# Substitutions in a minibinder against a Paenibacillus pentapeptide repeat protein

The target was a pentapeptide repeat-containing protein from Paenibacillus.

Target sequence: MNSGYGNSGDGNSGNRNSGDGNSGDGNSGHFNSANYSAGAFCSEEPPFLLFNKPSPISREDFENSNGYWICRRLRLVDNEGKSIEYKAAWATLWESLSNPEKIAVQAIPNFDADVFEVITGIRV

Starting binder sequence: NNYSEEEKEELFEKYKEELEKILERLEEIKEAREKGEIDSDEFIKKLLSVMPEANMVRSKIKKNLDGDEEEELMELFEEVMELIEELRKQQ

This is the structural model for those sequences.
């Protein structure tokens, strides 16, 4: 039995947990009491990672940033409801960006061109 | 989310005023572009300077308000974002 929404597993309190016995939100594991934990018996929220490294800014600050909102425009479904291949969608988005917008994406803290290319297929 | 009704009314008016000031700033940016006072790159840079401010207000609305007050301000926020998107597409 869960208390909250979007849970997968049993005995969770909070939202969007995957696993059992979590208290808090966004956990993927078991018996965690913090948010966004990915293990078991974790009582401390893990570092927010940005480009595979601990982020110098909070999750909230990133989600309010230009880099996040520009990248959030990624479309994986076309106007007819048909799926768009993931890296093709990134290429389409990237081609649509002005130079200042491309600069804003590359200004995301910890930006790593190799990681960016692995994810998006785009070499900057 | 532990704010009294009086405190929520004060926050509502504060966030509404912040969003309205952002709309005024966007109109000024639009006008400057139409008058040729700024070029395309500077125009986008100015829009990008507004976006984090708008998103921060959104975060505060979602955190501190609920019900009809949240809904009303989120509609105003959406107007702000629609205007930014409209202006950005004109590049």
């Amino acid at each position: 039995m869960n208390s909250g929404y979007g849970n997968s597993g049993d005995g969770n309190s909070g939202n969007r947990n995957s696993g059992d016995g979590n208290s808090g939100d966004g956990n993927s594991g078991h018996f965690n009491s913090a948010n966004y934990s990915a293990g078991a018996f974790c009582s401390e929220e893990p570092p927010f990672l940005l480009f595979n490294k601990p982020s110098p800014i909070s999750r909230e600050d990133f989600e309010n940033s230009n880099g996040y909102w520009i990248c959030r425009r990624l479309r994986l479904v076309d106007n007819e409801g048909k799926s768009i291949e993931y890296k093709a969608a990134w290429a389409t988005l990237w081609e649509s960006l002005s130079n200042p917008e491309k600069i804003a994406v590359q200004a995301i803290p910890n930006f790593d061109a190799d990681v960016f290319e692995v994810i998006t297929g785009i070499r900057v | 989310n532990n704010y009294s009704e009086e405190e929520k009314e004060e926050l509502f008016e504060k966030y509404k005023e912040e969003l309205e000031k952002i709309l005024e700033r966007l109109e000024e940016i639009k006008e400057a572009r139409e008058k040729g006072e700024i070029d395309s790159d500077e125009f986008i840079k100015k829009l990008l300077s507004v976006m984090p401010e708008a998103n921060m207000v959104r975060s505060k609305i979602k955190k501190n308000l609920d019900g009809d007050e949240e809904e009303e301000l989120m509609e105003l926020f959406e107007e702000v974002m629609e205007l930014i998107e409209e202006l950005r597409k004109q590049q």

All structures and effects on binding are computed rather than measured, and may be mistaken.

## Helix 2 beside target E60, N64 and N66

The first change, K63V in binder helix 2, underperformed the starting design by a wide margin in silico. K63 had formed a salt bridge with target E60, which a short, uncharged valine cannot make. The variant could not be placed reliably on the target, suggesting that this charge pair helped to position the helix. The starting design remained the template, the best design so far and the basis for the next step.

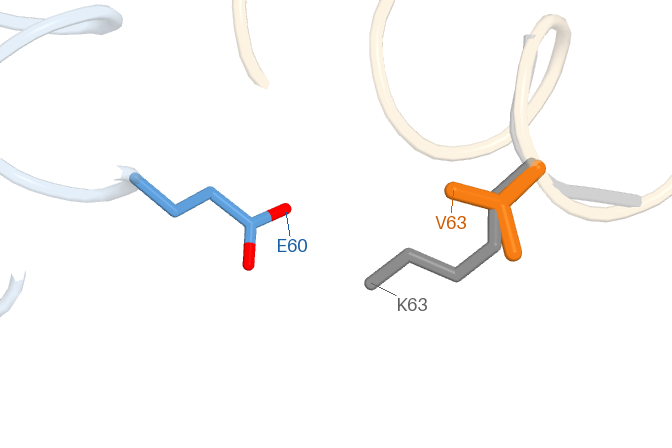
K63V laid onto the earlier pose near target E60, with the old side chain in gray, the new one in orange and the target residue in blue. The close-ups each come from a single predicted structure, whose polar contacts are dashed; the discussion ignores those that don't recur across predictions.

P52Y, also in helix 2, was predicted to bind more tightly and became the template. The proline had rested against target N66, whereas the tyrosine lay against target N64. Binder I44, L48 and M51 gained contacts with target S98, I70 and N66, respectively, although binder S59 lost its hydrogen bond to target N64. Proline interrupts helical hydrogen bonding, so the gain may have reflected a better-seated helix as well as the added aromatic surface.

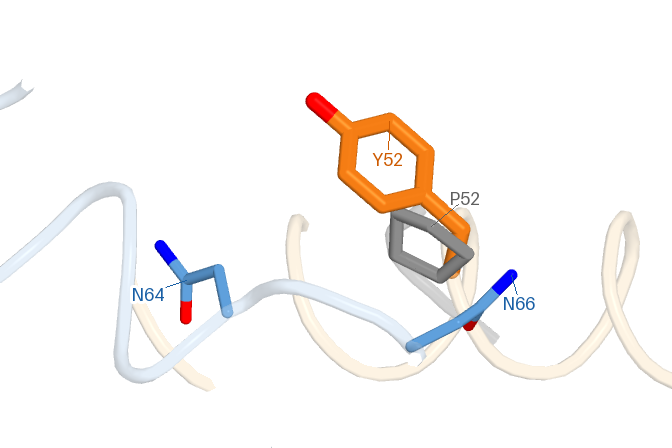
P52Y with target N64 and N66.

## The target surface around P100 and W69

With I44Q/E85F, predicted binding was far weaker, and the pair was dropped. In helix 2, I44 had packed against target S98, P100 and E101, and glutamine kept only S98 and P100. In helix 3, phenylalanine replaced the salt bridge from E85 to target R73 with simple packing. Binder D41 also left target P100, and binder Y52 traded its contact with target N64 for a backbone hydrogen bond to target N66. Either the polar side chain beside the proline ring or the lost charge pair could have contributed.

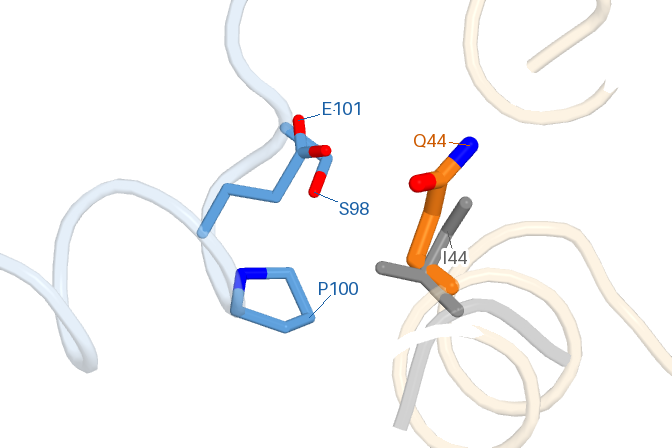
I44Q with target S98, P100 and E101.

I44M alone performed on a par with the template in silico and was not kept. Methionine covered target S98, P100 and E101 as isoleucine had, suggesting that either hydrophobic side chain suited this patch. The salt bridge between binder R88 and target E101 disappeared at no evident cost.

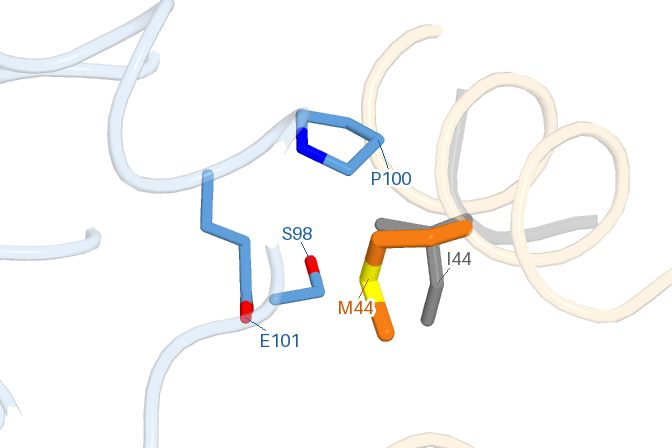
I44M with target S98, P100 and E101.

L48S/N55Y, both in helix 2, greatly underperformed in silico and was discarded. L48 had lain against target N66, I70, P100 and E101, with a backbone hydrogen bond to N66. Binder N55 had touched target N64 and W69 and hydrogen-bonded to the latter. No dependable model of the complex emerged. Serine may have left a hollow, or tyrosine may have crowded its neighbours, but this step could not separate the two.

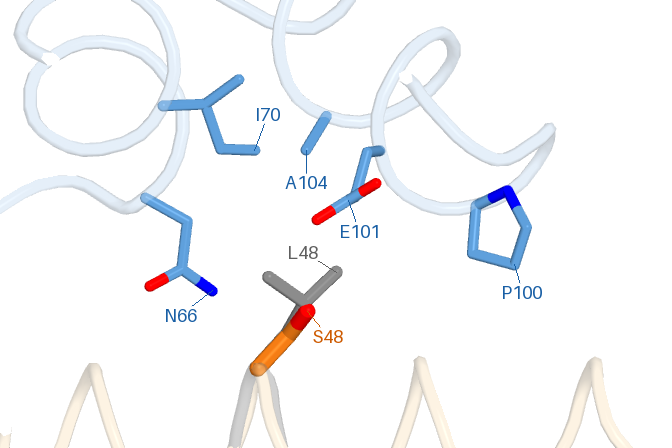
L48S laid onto the earlier pose, with target N66, I70, P100, E101 and A104.

I44M/F77W outperformed the template in silico, and both changes were carried forward. M44 again covered target S98, P100 and E101, while W77 in helix 3 met target W69 as phenylalanine had. Because I44M alone had been neutral on the same template, the gain probably came from F77W, whose larger ring may fit more fully against the target tryptophan. It came despite the loss of the hydrogen bond from binder N55 to target W69 and the salt bridge from binder R88 to target E101.

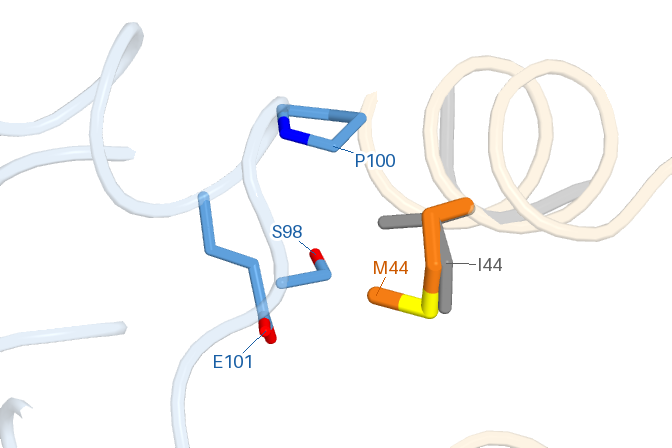
I44M, from the I44M/F77W variant, with target S98, P100 and E101.

The helix 2 pair K45M/N55I was predicted to bind far more weakly, leaving the template unchanged. M45 kept the lysine's contact with target P100, and I55 touched target N64 in addition to W69. Elsewhere, binder L48 lost its packing against target N66 and I70, and binder M51 came away from target W69, although binder R88 regained its salt bridge to target E101. The branched isoleucine may have unsettled the middle of the interface, but neither change was tested alone.

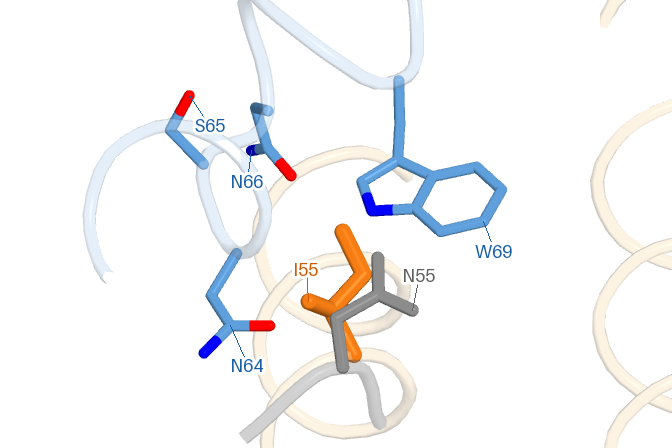
N55I with target N64, S65, N66 and W69.

## Binder positions facing target R73 and N64

E85K/R88F in helix 3 underperformed heavily in silico and was set aside. E85 had formed a salt bridge with target R73, and binder R88 had packed against target R73 and E101 despite sharing the former's charge. The variant's position on the target was too uncertain to assign contacts. Lysine at 85 could have been repelled by target R73, and phenylalanine at 88 may have suited its charged surroundings poorly.

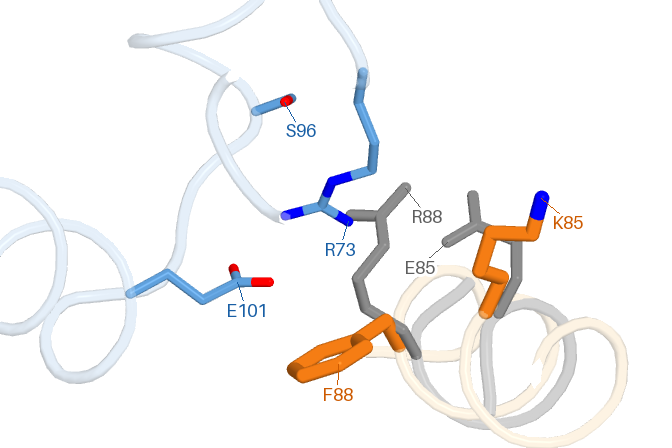
R88F and E85K laid onto the earlier pose, with target R73, S96 and E101.

For M56V/E85D, the prediction was tighter binding, and this variant became the template. In helix 2, V56 touched target N64 just as methionine had. The shorter D85 no longer bridged to target R73 or held any lasting target contact, and binder L48 lost its contact with target I70. These contacts did not explain the gain, and neither change could be credited alone. The salt bridge at position 85 did, however, appear dispensable.

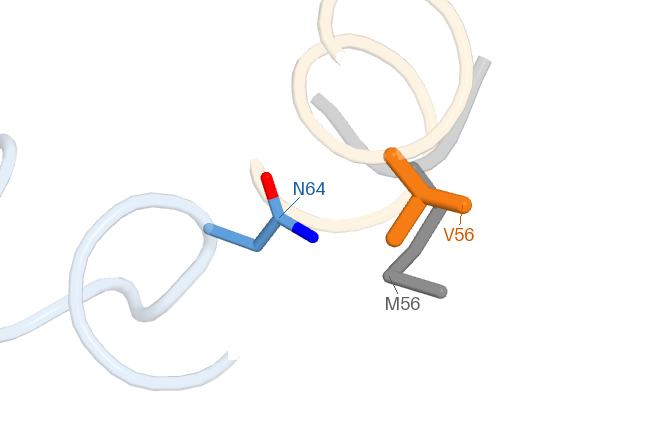
M56V with target N64.

## The binder's outer surface and the contact face of helix 2

E28K/E86R left predicted binding essentially unchanged and was not retained. Neither position, in helices 1 and 3 respectively, engaged the target steadily before or after, which probably explained why both charge reversals were tolerated.

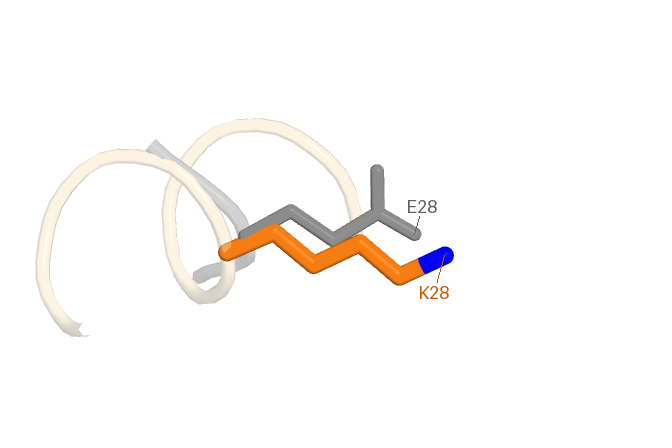
E28K, with no target residue near enough to be drawn.

K63R roughly matched the template in silico and did not replace it. Arginine preserved the salt bridge to target E60, while binder S59 gained packing against that residue and a hydrogen bond to target N64. Taken with K63V, this suggested that position 63 needed a long, positively charged side chain, with either lysine or arginine serving.

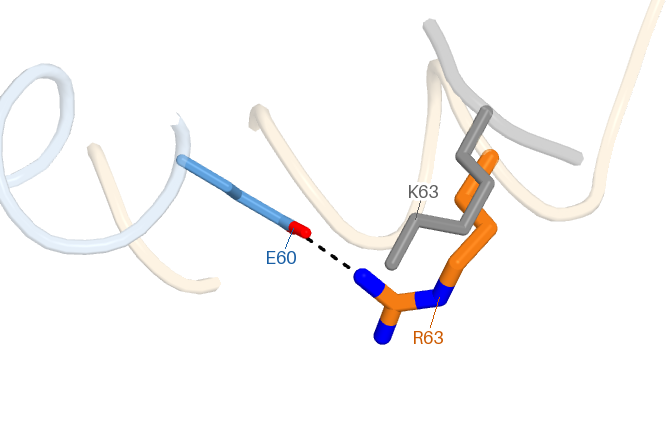
K63R with target E60.

Y3L made no appreciable difference to predicted binding, so the tyrosine stayed. This position lay in a loop near the binder's N terminus, where neither the aromatic nor the aliphatic side chain had a persistent contact with the target.

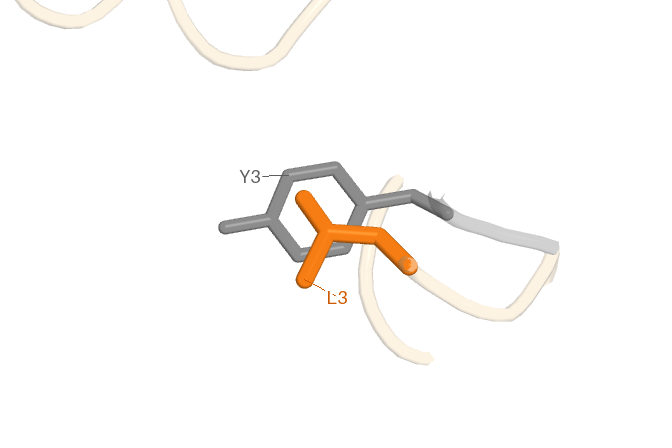
Y3L, with no target residue close enough to show.

K45T/K63R was predicted to bind about as tightly as the template and was not adopted. K45 had packed against target P100, which the shorter threonine only grazed. R63 again paired with target E60, and binder S59 made the same added contacts with target E60 and N64. Since K63R alone had been neutral, the packing of K45 seemed to contribute little.

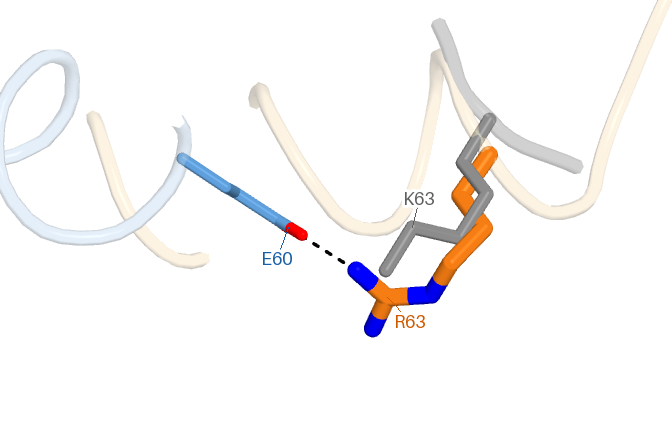
K63R, from the K45T/K63R variant, with target E60.

In helix 1, E5A/E17K neither outperformed nor underperformed in silico, and the template stood. The changes removed one negative charge and reversed another, but at positions that had no stable contact with the target in either design.

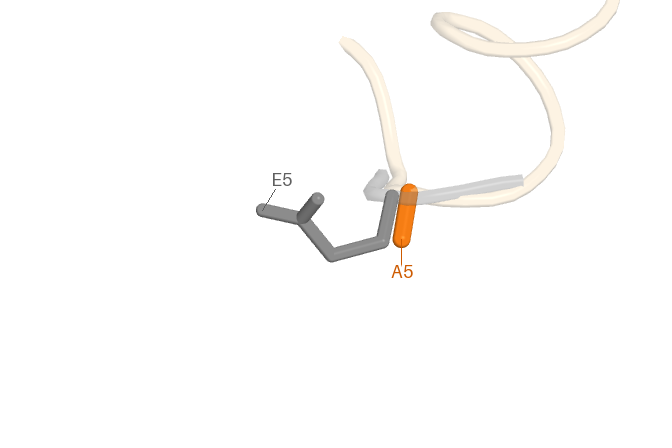
E5A, with no target residue within drawing distance.

Predicted binding stayed about level with E20R/K45T, which was not carried forward. Position 20 in helix 1 remained out of steady contact, T45 again only brushed target P100, and binder V56 lost its contact with target N64. This supported the inference that close packing at position 45 was optional.

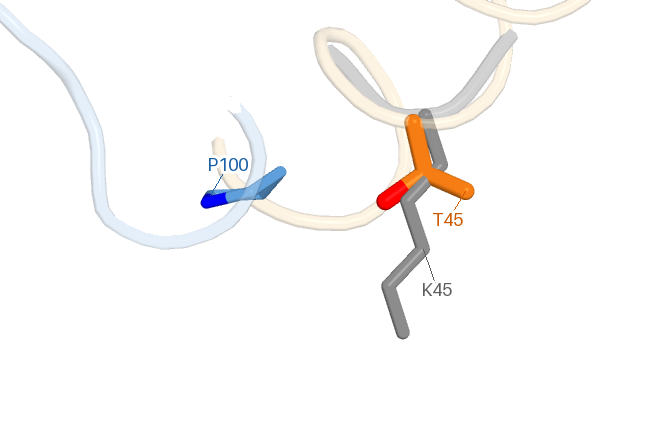
K45T with target P100.

E10A/E13V performed much like the template in silico and was not kept. Both helix 1 glutamates gave way to small nonpolar residues, and neither the old nor the new side chains touched the target consistently.

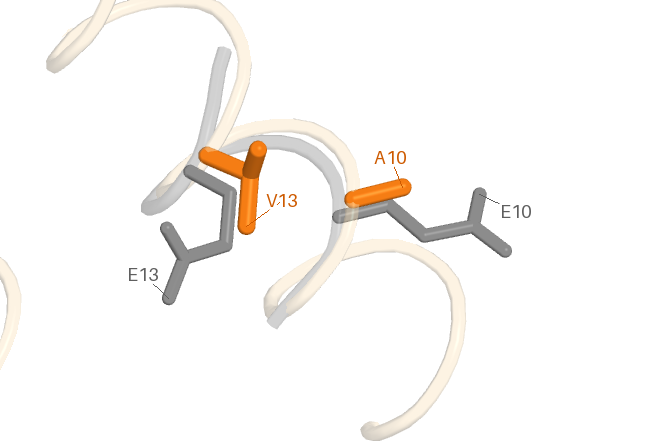
E10A and E13V, with no target residue near enough to appear.

L48S on its own was predicted to bind far more weakly and was discarded. In this template, L48 in helix 2 packed against target N66, P100 and E101 and made a backbone hydrogen bond to N66. With serine, no reliable bound arrangement was found. Serine retains the backbone groups, so the likely cause was the missing hydrophobic bulk between target N66 and P100. This change could have sufficed to explain the earlier L48S/N55Y result, leaving the effect of N55Y unknown.

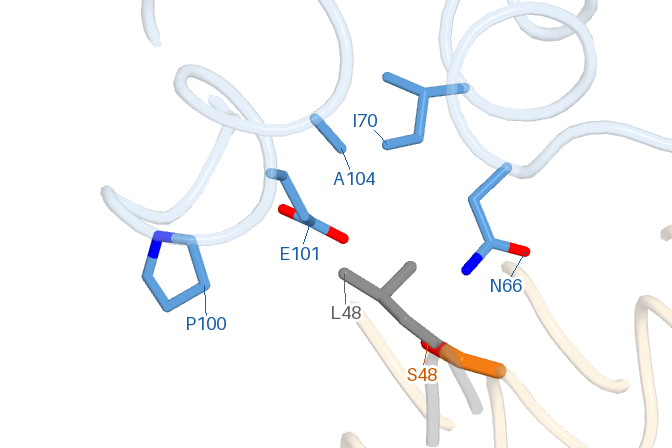
L48S alone laid onto the earlier pose, with target N66, I70, P100, E101 and A104.

## The interface as a whole

The best design overall carried I44M/P52Y/M56V/F77W/E85D. It far outperformed the starting design in silico, and its interface was modelled with confidence.

Final binder sequence: NNYSEEEKEELFEKYKEELEKILERLEEIKEAREKGEIDSDEFMKKLLSVMYEANVVRSKIKKNLDGDEEEELMELWEEVMELIDELRKQQ

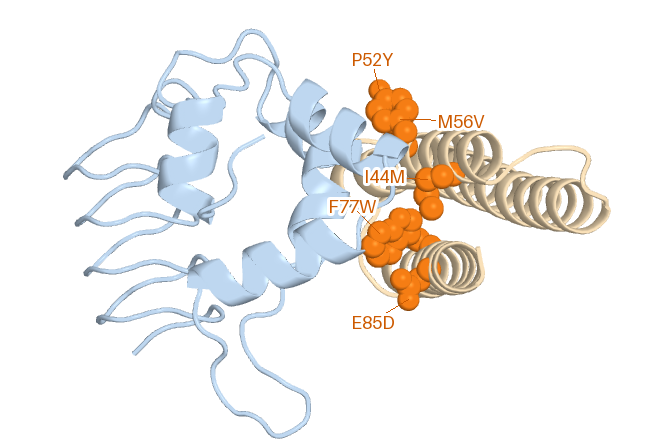
The final complex, with the target in pale blue, the binder in pale orange and side chains that differ from the start as orange spheres.

The predictions favored a binder that laid helix 2 across the target from P100 to E60, with support from helix 3. At the target's P100 end, they favored leucine at binder position 48 and a hydrophobic isoleucine or methionine at 44. Binder D41 and K45 flanked this patch, and threonine was tolerated at 45. At the other end, they favored lysine or arginine at binder position 63 to pair with target E60, which also took a hydrogen bond from binder S59.

In the middle, the predictions favored tyrosine over proline at binder position 52, beside target N64, and probably tryptophan over phenylalanine at 77, against target W69. Binder M51, N55 and R58 also packed around that target tryptophan. Valine at 56 and aspartate at 85 were favored as a pair, while the changes tried in helix 1, the N-terminal loop and position 86 had little predicted effect.

The clearest changes to avoid were a small polar residue at binder position 48 and a short, uncharged one at 63. The predictions also disfavored I44Q/E85F, K45M/N55I and E85K/R88F, although the share of each change within those pairs remained unresolved.